A lysine on a helix of the target, a DUF1840 domain-containing protein from Burkholderiales, meets a glutamate, a tryptophan and a tyrosine of the starting antibody Fv. Polar and hydrophobic residues, mostly helical, make up the rest of the site. All structures and binding outcomes here are computed predictions, not measurements.

Target: MLYKFKSKATGDLIMLEPQGRQILQIMGKEPSAKGIVLASEMPQAIKALQEAVVREEAELEAAQQATQDQAAQETAHKSSAHHISLRQRVVPFIDMLQRAHAENVDVVWGV

Starting Fv: VH: QVQLVQSGAEVKKPGASVKVSCKASGYTFSRYAYNWVRQAPGQGLEWMGWITVLVGFSDYAQKVQGRVTMTADTSTSTAYMDLRSLRSDDTAVYYCARERRKWDPSDPEVWGQGTTVTVSS VL: DIVMTQTPLSLSVTPGQPASISCKSSQSLVNSNGKTLLYWYLQKPGQPPQLLIYEASNRASGVPDRFSGSGSGTDFTLKISRVEAEDVGIYYCMQTLQIPYTFGQGTKVEIK

Backbone model:
């Protein structure tokens, strides 16, 4: 199943369900089949998404520093390389939110 | 050790611009958001806007929209606030403030010392 | 914009006595996560503001336990159980639910 995020300000943004659920949860939204991010909510949503990226990257760096061994570094690298990273998903989503907020229009999904 | 140091006081004429700097030390600059807040003489606090450095997002209070630009330079760990078309009611102390991390209860909110900007003819 | 209204605007307190400051918002400060985005600051004379209370009731790191915040929705209170000389200054409430972030007018606390 896919999430398809839409706004009048941008083209559509499509992602796999697990990745879309994570984005929604970070923004404090119910990961339901339908929903909305109001233009007024977007500044706080953008901040939450950046904070989640910062947290994930800090945790990866701390894990690498704590062990300083090949196995830990390979695990951290493999985890990062095995799937699309949170940063890679968050940046385009934040761009969508920034453009929608500037035009005072909402972002929706499941419609 | 964690601190924000702002640029020195400025005296400007109406119509000029001012660019206030806010240099971070003792931590990873790019992993925080920064607010700019001003305080006119004898008055309360007024939020002007913010910047989130990692993704490069800034947003401003409507009152200063169109006259202000907030930027960051990661190579120098410095946030900037550029206020243009200055008026006498822009006379204030300008503060930068680093937000705390929500997931770290020991991570403090940090304020710069303030920069006095005086706009007079 | 969310209007933040503080009362009183000035307090004169005998050392060792309690103080209470009210802050009212023009709309609820509860976000979609159930967090109350209300903050309290103290600005001591000649200093930048310092955070005392975040999310209505949590003391910031290093803030003495004589400071407490309470309230939800639109009505909030900062209490100082025993005012000390170092507590003088101007107290501000602030909301971060919506841009622009807005402060109350301030409450000046003095020792009499």
């Amino acid at each position: 199943m896919l999430y398809k995020f839409k706004s009048k300000a941008t083209g559509d943004l499509i992602m796999l369900e697990p990745q879309g659920r994570q984005i929604l949860q970070i923004m404090g939204k119910e990961p339901s089949a339908k929903g909305i991010v109001l233009a007024s909510e977007m500044p706080q949503a953008i901040k939450a998404l950046q904070e989640a990226v910062v947290r994930e990257e800090a945790e990866l760096e701390a894990a690498q520093q704590a062990t300083q061994d090949q196995a830990a570094q390979e695990t951290a690298h493999k985890s990062s390389a095995h799937h699309i990273s949170l940063r890679q998903r968050v940046v385009p989503f934040i761009d969508m939110l920034q453009r929608a907020h500037a035009e005072n229009v909402d972002v929706v999904w499941g419609v | 050790q964690v601190q924000l140091v702002q640029s020195g006081a400025e005296v400007k004429k109406p119509g000029a611009s001012v660019k206030v700097s806010c240099k971070a030390s003792g931590y990873t600059f790019s992993r925080y958001a920064y607010n700019w807040v001003r305080q006119a003489p004898g008055q309360g606090l007024e939020w002007m806007g913010w910047i989130t450095v990692l993704v490069g997002f800034s947003d401003y209070a409507q009152k200063v929209q169109g006259r202000v630009t907030m930027t960051a330079d990661t190579s120098t760990s410095t946030a900037y606030m550029d206020l243009r078309s200055l008026r006498s009611d822009d006379t204030a102390v300008y503060y930068c403030a680093r937000e705390r991390r929500k997931w770290d209860p020991s991570d403090p909110e940090v304020w710069g010392q303030g920069t006095t900007v005086t706009v007079s003819s | 914009d969310i209007v933040m209204t503080q009362t009183p605007l000035s307090l004169s307190v005998t050392p060792g006595q309690p103080a209470s400051i009210s802050c009212k918002s023009s709309q609820s400060l509860v976000n979609s996560n159930g967090k109350t985005l209300l903050y309290w600051y103290l600005q001591k004379p000649g200093q930048p503001p310092q955070l005392l209370i975040y999310e209505a009731s949590n003391r910031a790191s290093g803030v003495p336990d004589r400071f407490s915040g309470s309230g939800s929705g639109t009505d909030f209170t900062l209490k100082i159980s025993r005012v000390e000389a170092e507590d003088v200054g101007i107290y501000y409430c602030m909301q971060t639910l919506q841009i622009p972030y807005t402060f109350g007018q301030g409450t000046k606390v003095e020792i009499k």

Numbering is sequential along each chain. Each variant is compared with the baseline, the best design so far.

What does heavy-chain R101→L do, where the arginine only grazes target V54?

Predicted affinity increases, and this becomes the baseline. The leucine also just brushes V54, while heavy-chain R31 and D59 gain contacts with target A58 and P43, and heavy-chain L54 leaves target R87. An uncharged, aliphatic side chain may suit this spot, though its own contacts do not explain the gain.

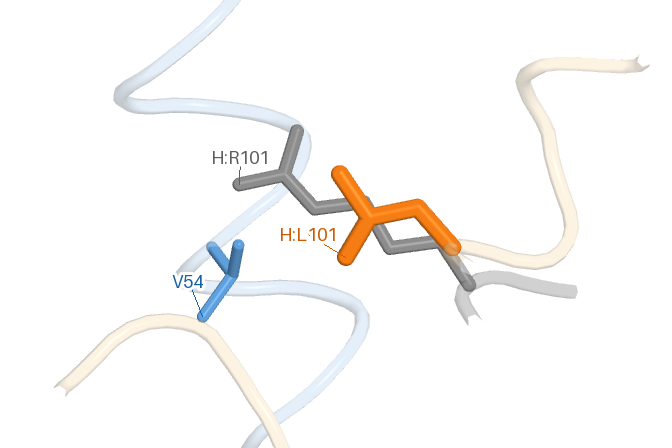
Heavy-chain R101→L beside target V54, with the old side chain gray, the new one orange and the target blue. Here and below, any dashes link polar atoms that lie close in one sampled model; only those that persist from model to model count as bonds in the text.

What about heavy-chain S30→N + A33→D + S58→T + W103→F? S30 and A33 skim target Q50 and K47 respectively, S58 has no steady contact, and W103 lies against target E51, V54 and R55.

Predicted binding is weaker, so the baseline stands. D33 gains a salt bridge to K47 and a hydrogen bond to Q50, F103 keeps the tryptophan's partners, and N30 and T58 make no lasting contact. These contacts leave the loss unexplained.

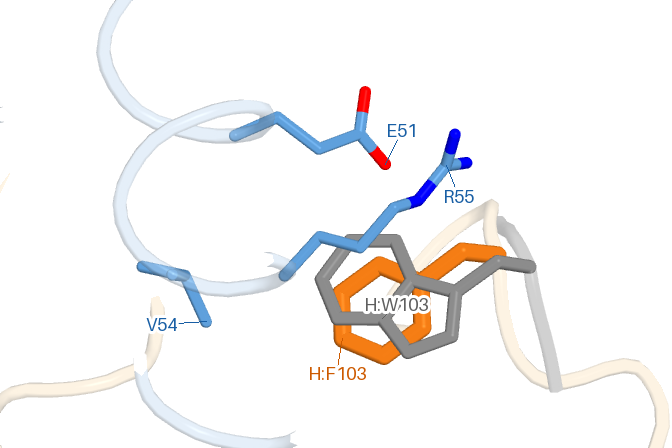
Heavy-chain W103→F with target E51, V54 and R55.

How does heavy-chain A33→L + L54→N + D59→E + light-chain Y101→S fare? A33 grazes target K47, L54 rests on target Q50 and V53, D59 meets target P43, and Y101 hydrogen-bonds to K47.

Predicted affinity decreases, and the swaps are dropped. N54 meets target V54 and hydrogen-bonds to target R87, but L33 and E59 make only glancing contact, and S101 no longer reaches K47. Heavy-chain V55 also loses its backbone bond to Q50. The lost hydrogen bonds may outweigh the new one.

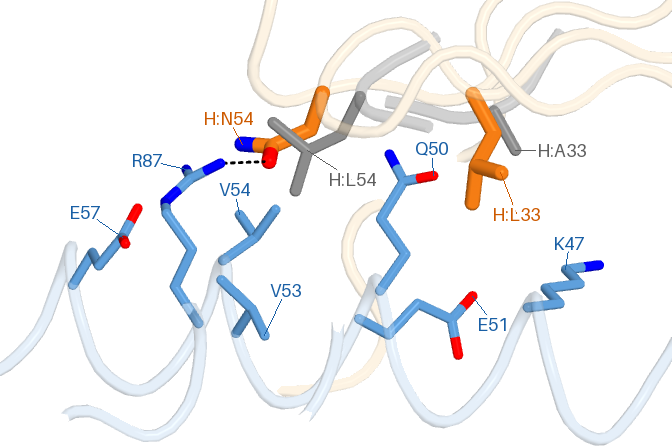
Heavy-chain L54→N and A33→L among target K47, Q50, V53, V54 and R87.

What follows from heavy-chain R31→L + F57→G + L101→Y + light-chain L97→I? R31 forms a salt bridge with target E61 and touches V54 and A58, while F57 covers target P43, I46 and Q98. L101 and L97 brush target V54 and Q44 respectively.

The set is predicted to be severely damaging and is discarded. The Fv cannot be placed reliably, so its contacts are unknown. Removing a salt bridge and an aromatic ring together is a plausible cause.

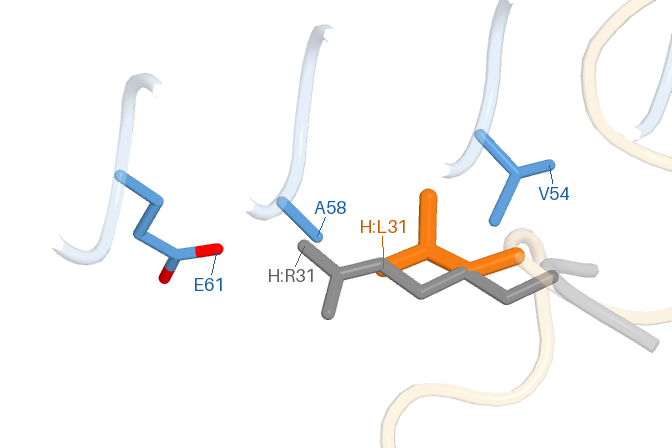
Heavy-chain R31→L with target V54, A58 and E61.

Does heavy-chain L101→M matter, given the leucine's faint contact with target V54?

Predicted affinity is essentially unchanged, and leucine stays. Methionine settles more fully against V54, but the two hydrophobic side chains appear to serve equally well.

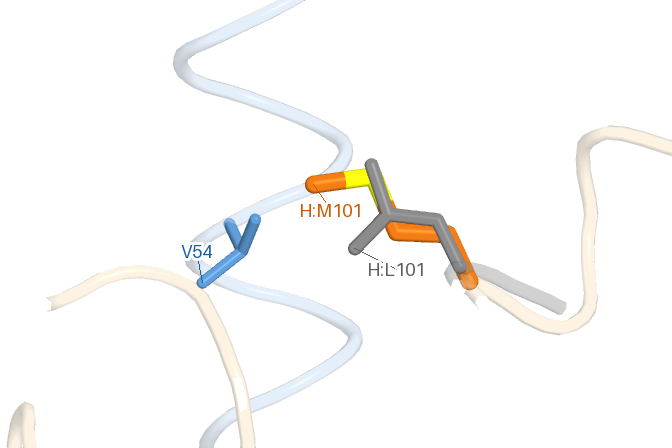
Heavy-chain L101→M beside target V54.

And light-chain T96→N, where the threonine's backbone hydrogen-bonds to target Q44?

The swap is predicted to be tolerated, with no clear gain, so the baseline keeps threonine. Asparagine makes the same bond, probably because a backbone interaction depends little on the side chain.

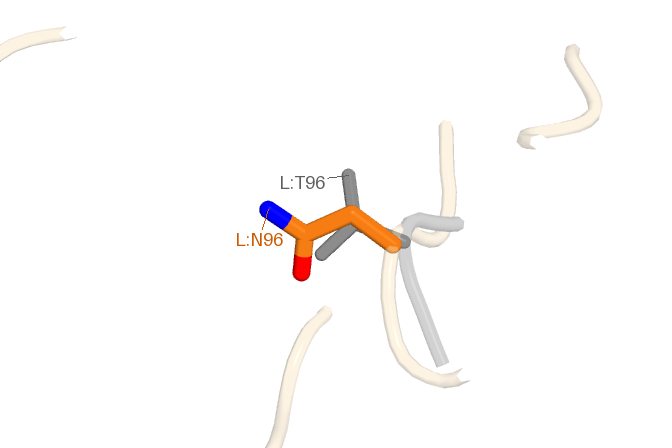
Close-up of light-chain T96→N.

What happens with heavy-chain W50→Y + L54→I + V55→Y + W103→F? W50 lies on target P43 and K47, and L54 on target Q50 and V53. V55 touches target I94 and bonds to Q50 through its backbone, while W103 covers target E51, V54 and R55.

Predicted binding is stronger, and all four swaps enter the baseline. Y55 nestles against target Q50, V53, V90 and I94, hydrogen-bonds to the backbone of target R87, and uses its own backbone to bond to target Q98. Y50 stays on K47 and bonds to the P43 backbone. I54 touches Q50 and R87 and makes a backbone bond to Q50, while F103 keeps V54 and R55. Tyrosine's reach across a largely hydrophobic patch may contribute, though no swap is tested alone.

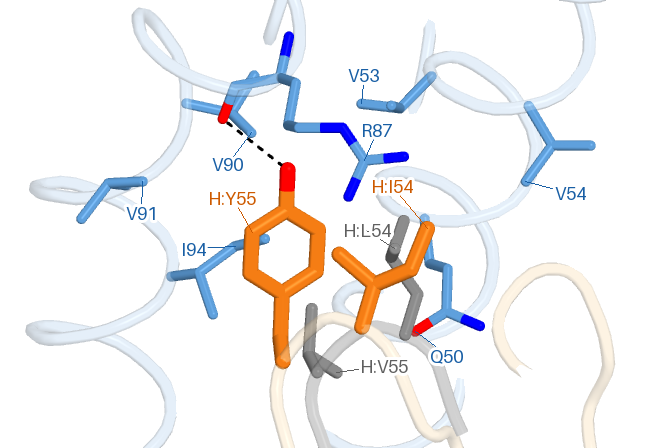
Heavy-chain V55→Y and L54→I with target Q50, V53, R87, V90 and I94.

Where does heavy-chain S30→K + T52→S + Y55→L + light-chain L97→N lead? S30 and L97 skim target Q50 and Q44 respectively, T52 leans on target K47, and Y55 spans the patch just described.

Predicted affinity decreases, leaving the baseline in place. L55 retains only target Q50 and V53, and heavy-chain Y50 and I54 lose their hydrogen bonds. S52 bonds to Q50, K30 has no stable partner, and N97 grazes target P43 and Q44. Leucine's shorter reach and lack of a hydroxyl probably account for part of the loss.

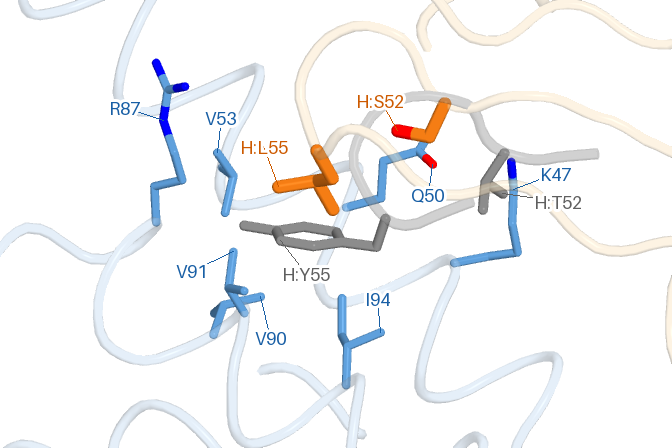
Heavy-chain Y55→L and T52→S with target K47, Q50, V53, V90 and I94.

What is the effect of heavy-chain F103→E, where the ring rests on target V54 and R55?

Predicted binding is much weaker, with no dependable model of the complex, and phenylalanine is kept. Glutamate might in principle pair with R55, but it probably covers V54 poorly and may be repelled by nearby target E51.

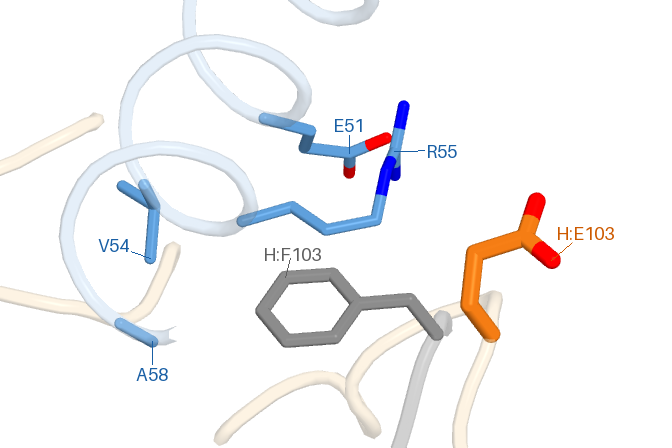
Heavy-chain F103→E with target E51, V54, R55 and A58.

How about heavy-chain R31→S + Y32→K + I54→V + D59→A? R31 touches target V54 and pairs with E61, Y32 grazes target Q50, I54 engages target Q50 and R87, and D59 sits against target P43.

Predicted affinity decreases sharply, and the variant is set aside. No trustworthy binding arrangement emerges. Both variants lacking R31 fare badly, which suggests that its salt bridge matters, but each carries other swaps too.

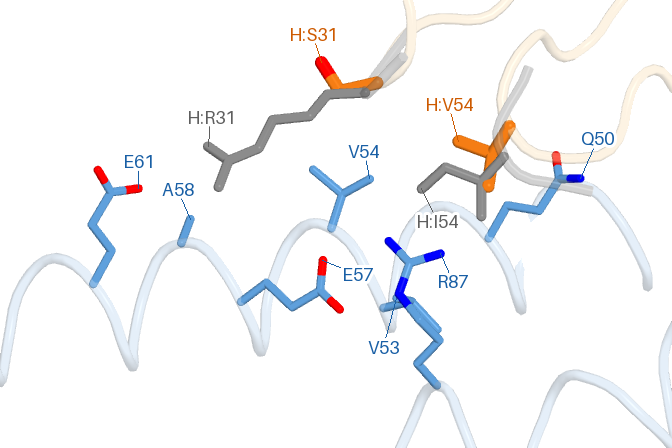
Heavy-chain R31→S and I54→V with target Q50, V54, E61 and R87.

What comes of heavy-chain S30→T + Y50→W + V53→T + F57→Y? Heavy-chain S30 and V53 brush target Q50, Y50 touches target K47 and bonds to the P43 backbone, and F57 lies against target P43, I46 and H101.

The combination is predicted to be highly damaging and is not carried forward. W50 keeps K47 but loses the hydrogen bond, Y57 trades the phenylalanine's partners for target Q98, and neither threonine holds a contact. Heavy-chain T52, I54 and Y55 also lose contacts, suggesting that the CDR-H2 loop sits less snugly.

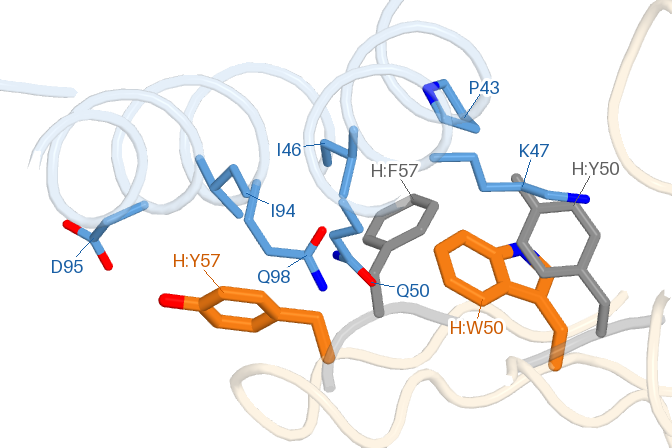
Heavy-chain F57→Y and Y50→W with target P43, I46, K47 and Q98.

Does light-chain S32→Q change anything, where the serine now only skims target G28?

Predicted binding stays about the same, and serine remains. Glutamine reaches target M27, G28, K29 and E41, but presumably too lightly to help.

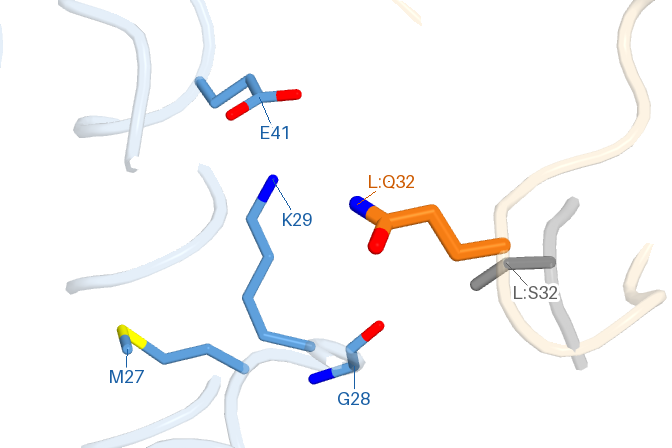
Light-chain S32→Q with target M27, G28, K29 and E41.

How does heavy-chain F103→L play out, replacing the ring that lies on target V54 and R55?

Predicted affinity decreases steeply, so phenylalanine stays. The complex cannot be modelled with confidence. Since both leucine and glutamate fall short, this position seems to need a broad aromatic face, beyond simple hydrophobicity.

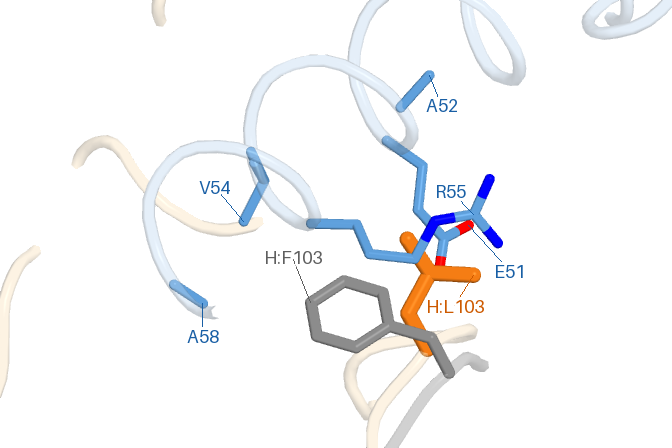
Heavy-chain F103→L laid onto the baseline's pose, with target E51, V54, R55 and A58.

What about heavy-chain E99→F, where the glutamate lies against target K47 and forms a salt bridge with it?

Predicted binding is far weaker, and glutamate is retained. The variant has no reliable placement on the target. Phenylalanine cannot balance the lysine's charge, and its bulk may crowd the neighboring side chains.

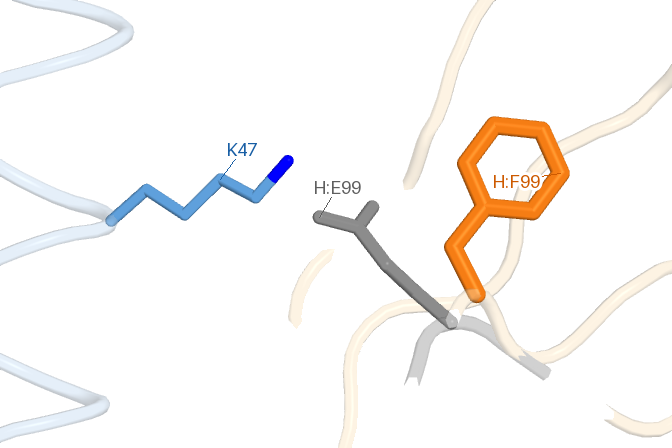
Heavy-chain E99→F laid onto the baseline's pose, with target K47.

Which design comes out best overall?

It carries heavy-chain W50→Y + L54→I + V55→Y + R101→L + W103→F, with the light chain unchanged. Its predicted binding is far stronger than that of the starting Fv, although confidence in the modelled interface is only moderate.

Final Fv: VH: QVQLVQSGAEVKKPGASVKVSCKASGYTFSRYAYNWVRQAPGQGLEWMGYITVIYGFSDYAQKVQGRVTMTADTSTSTAYMDLRSLRSDDTAVYYCARERLKFDPSDPEVWGQGTTVTVSS VL: DIVMTQTPLSLSVTPGQPASISCKSSQSLVNSNGKTLLYWYLQKPGQPPQLLIYEASNRASGVPDRFSGSGSGTDFTLKISRVEAEDVGIYYCMQTLQIPYTFGQGTKVEIK

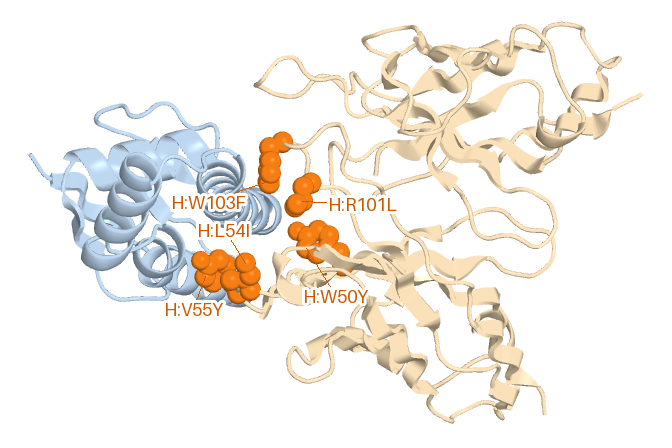
The whole final complex, with the target pale blue, the binder pale orange and the side chains that differ from the start as orange spheres.

So what does this target want from a binder?

The clearest predictions, from single swaps, favor an acidic heavy-chain E99 against target K47 and an aromatic ring at heavy-chain 103 against target V54 and R55. They also prefer leucine or methionine to arginine at heavy-chain 101.

Combined swaps point, less certainly, to heavy-chain Y55 across target V53, V90 and I94, heavy-chain I54 by target Q50, and heavy-chain Y50 and F57 around target P43. They also support keeping heavy-chain R31 paired with target E61 and light-chain Y101 bonded to K47. Light-chain 32 and 96 accept the polar alternatives tried.

The predictions argue against removing the charge at heavy-chain 99, putting leucine or glutamate at heavy-chain 103, and, more tentatively, shrinking the aromatic side chains at heavy-chain 55 and 57.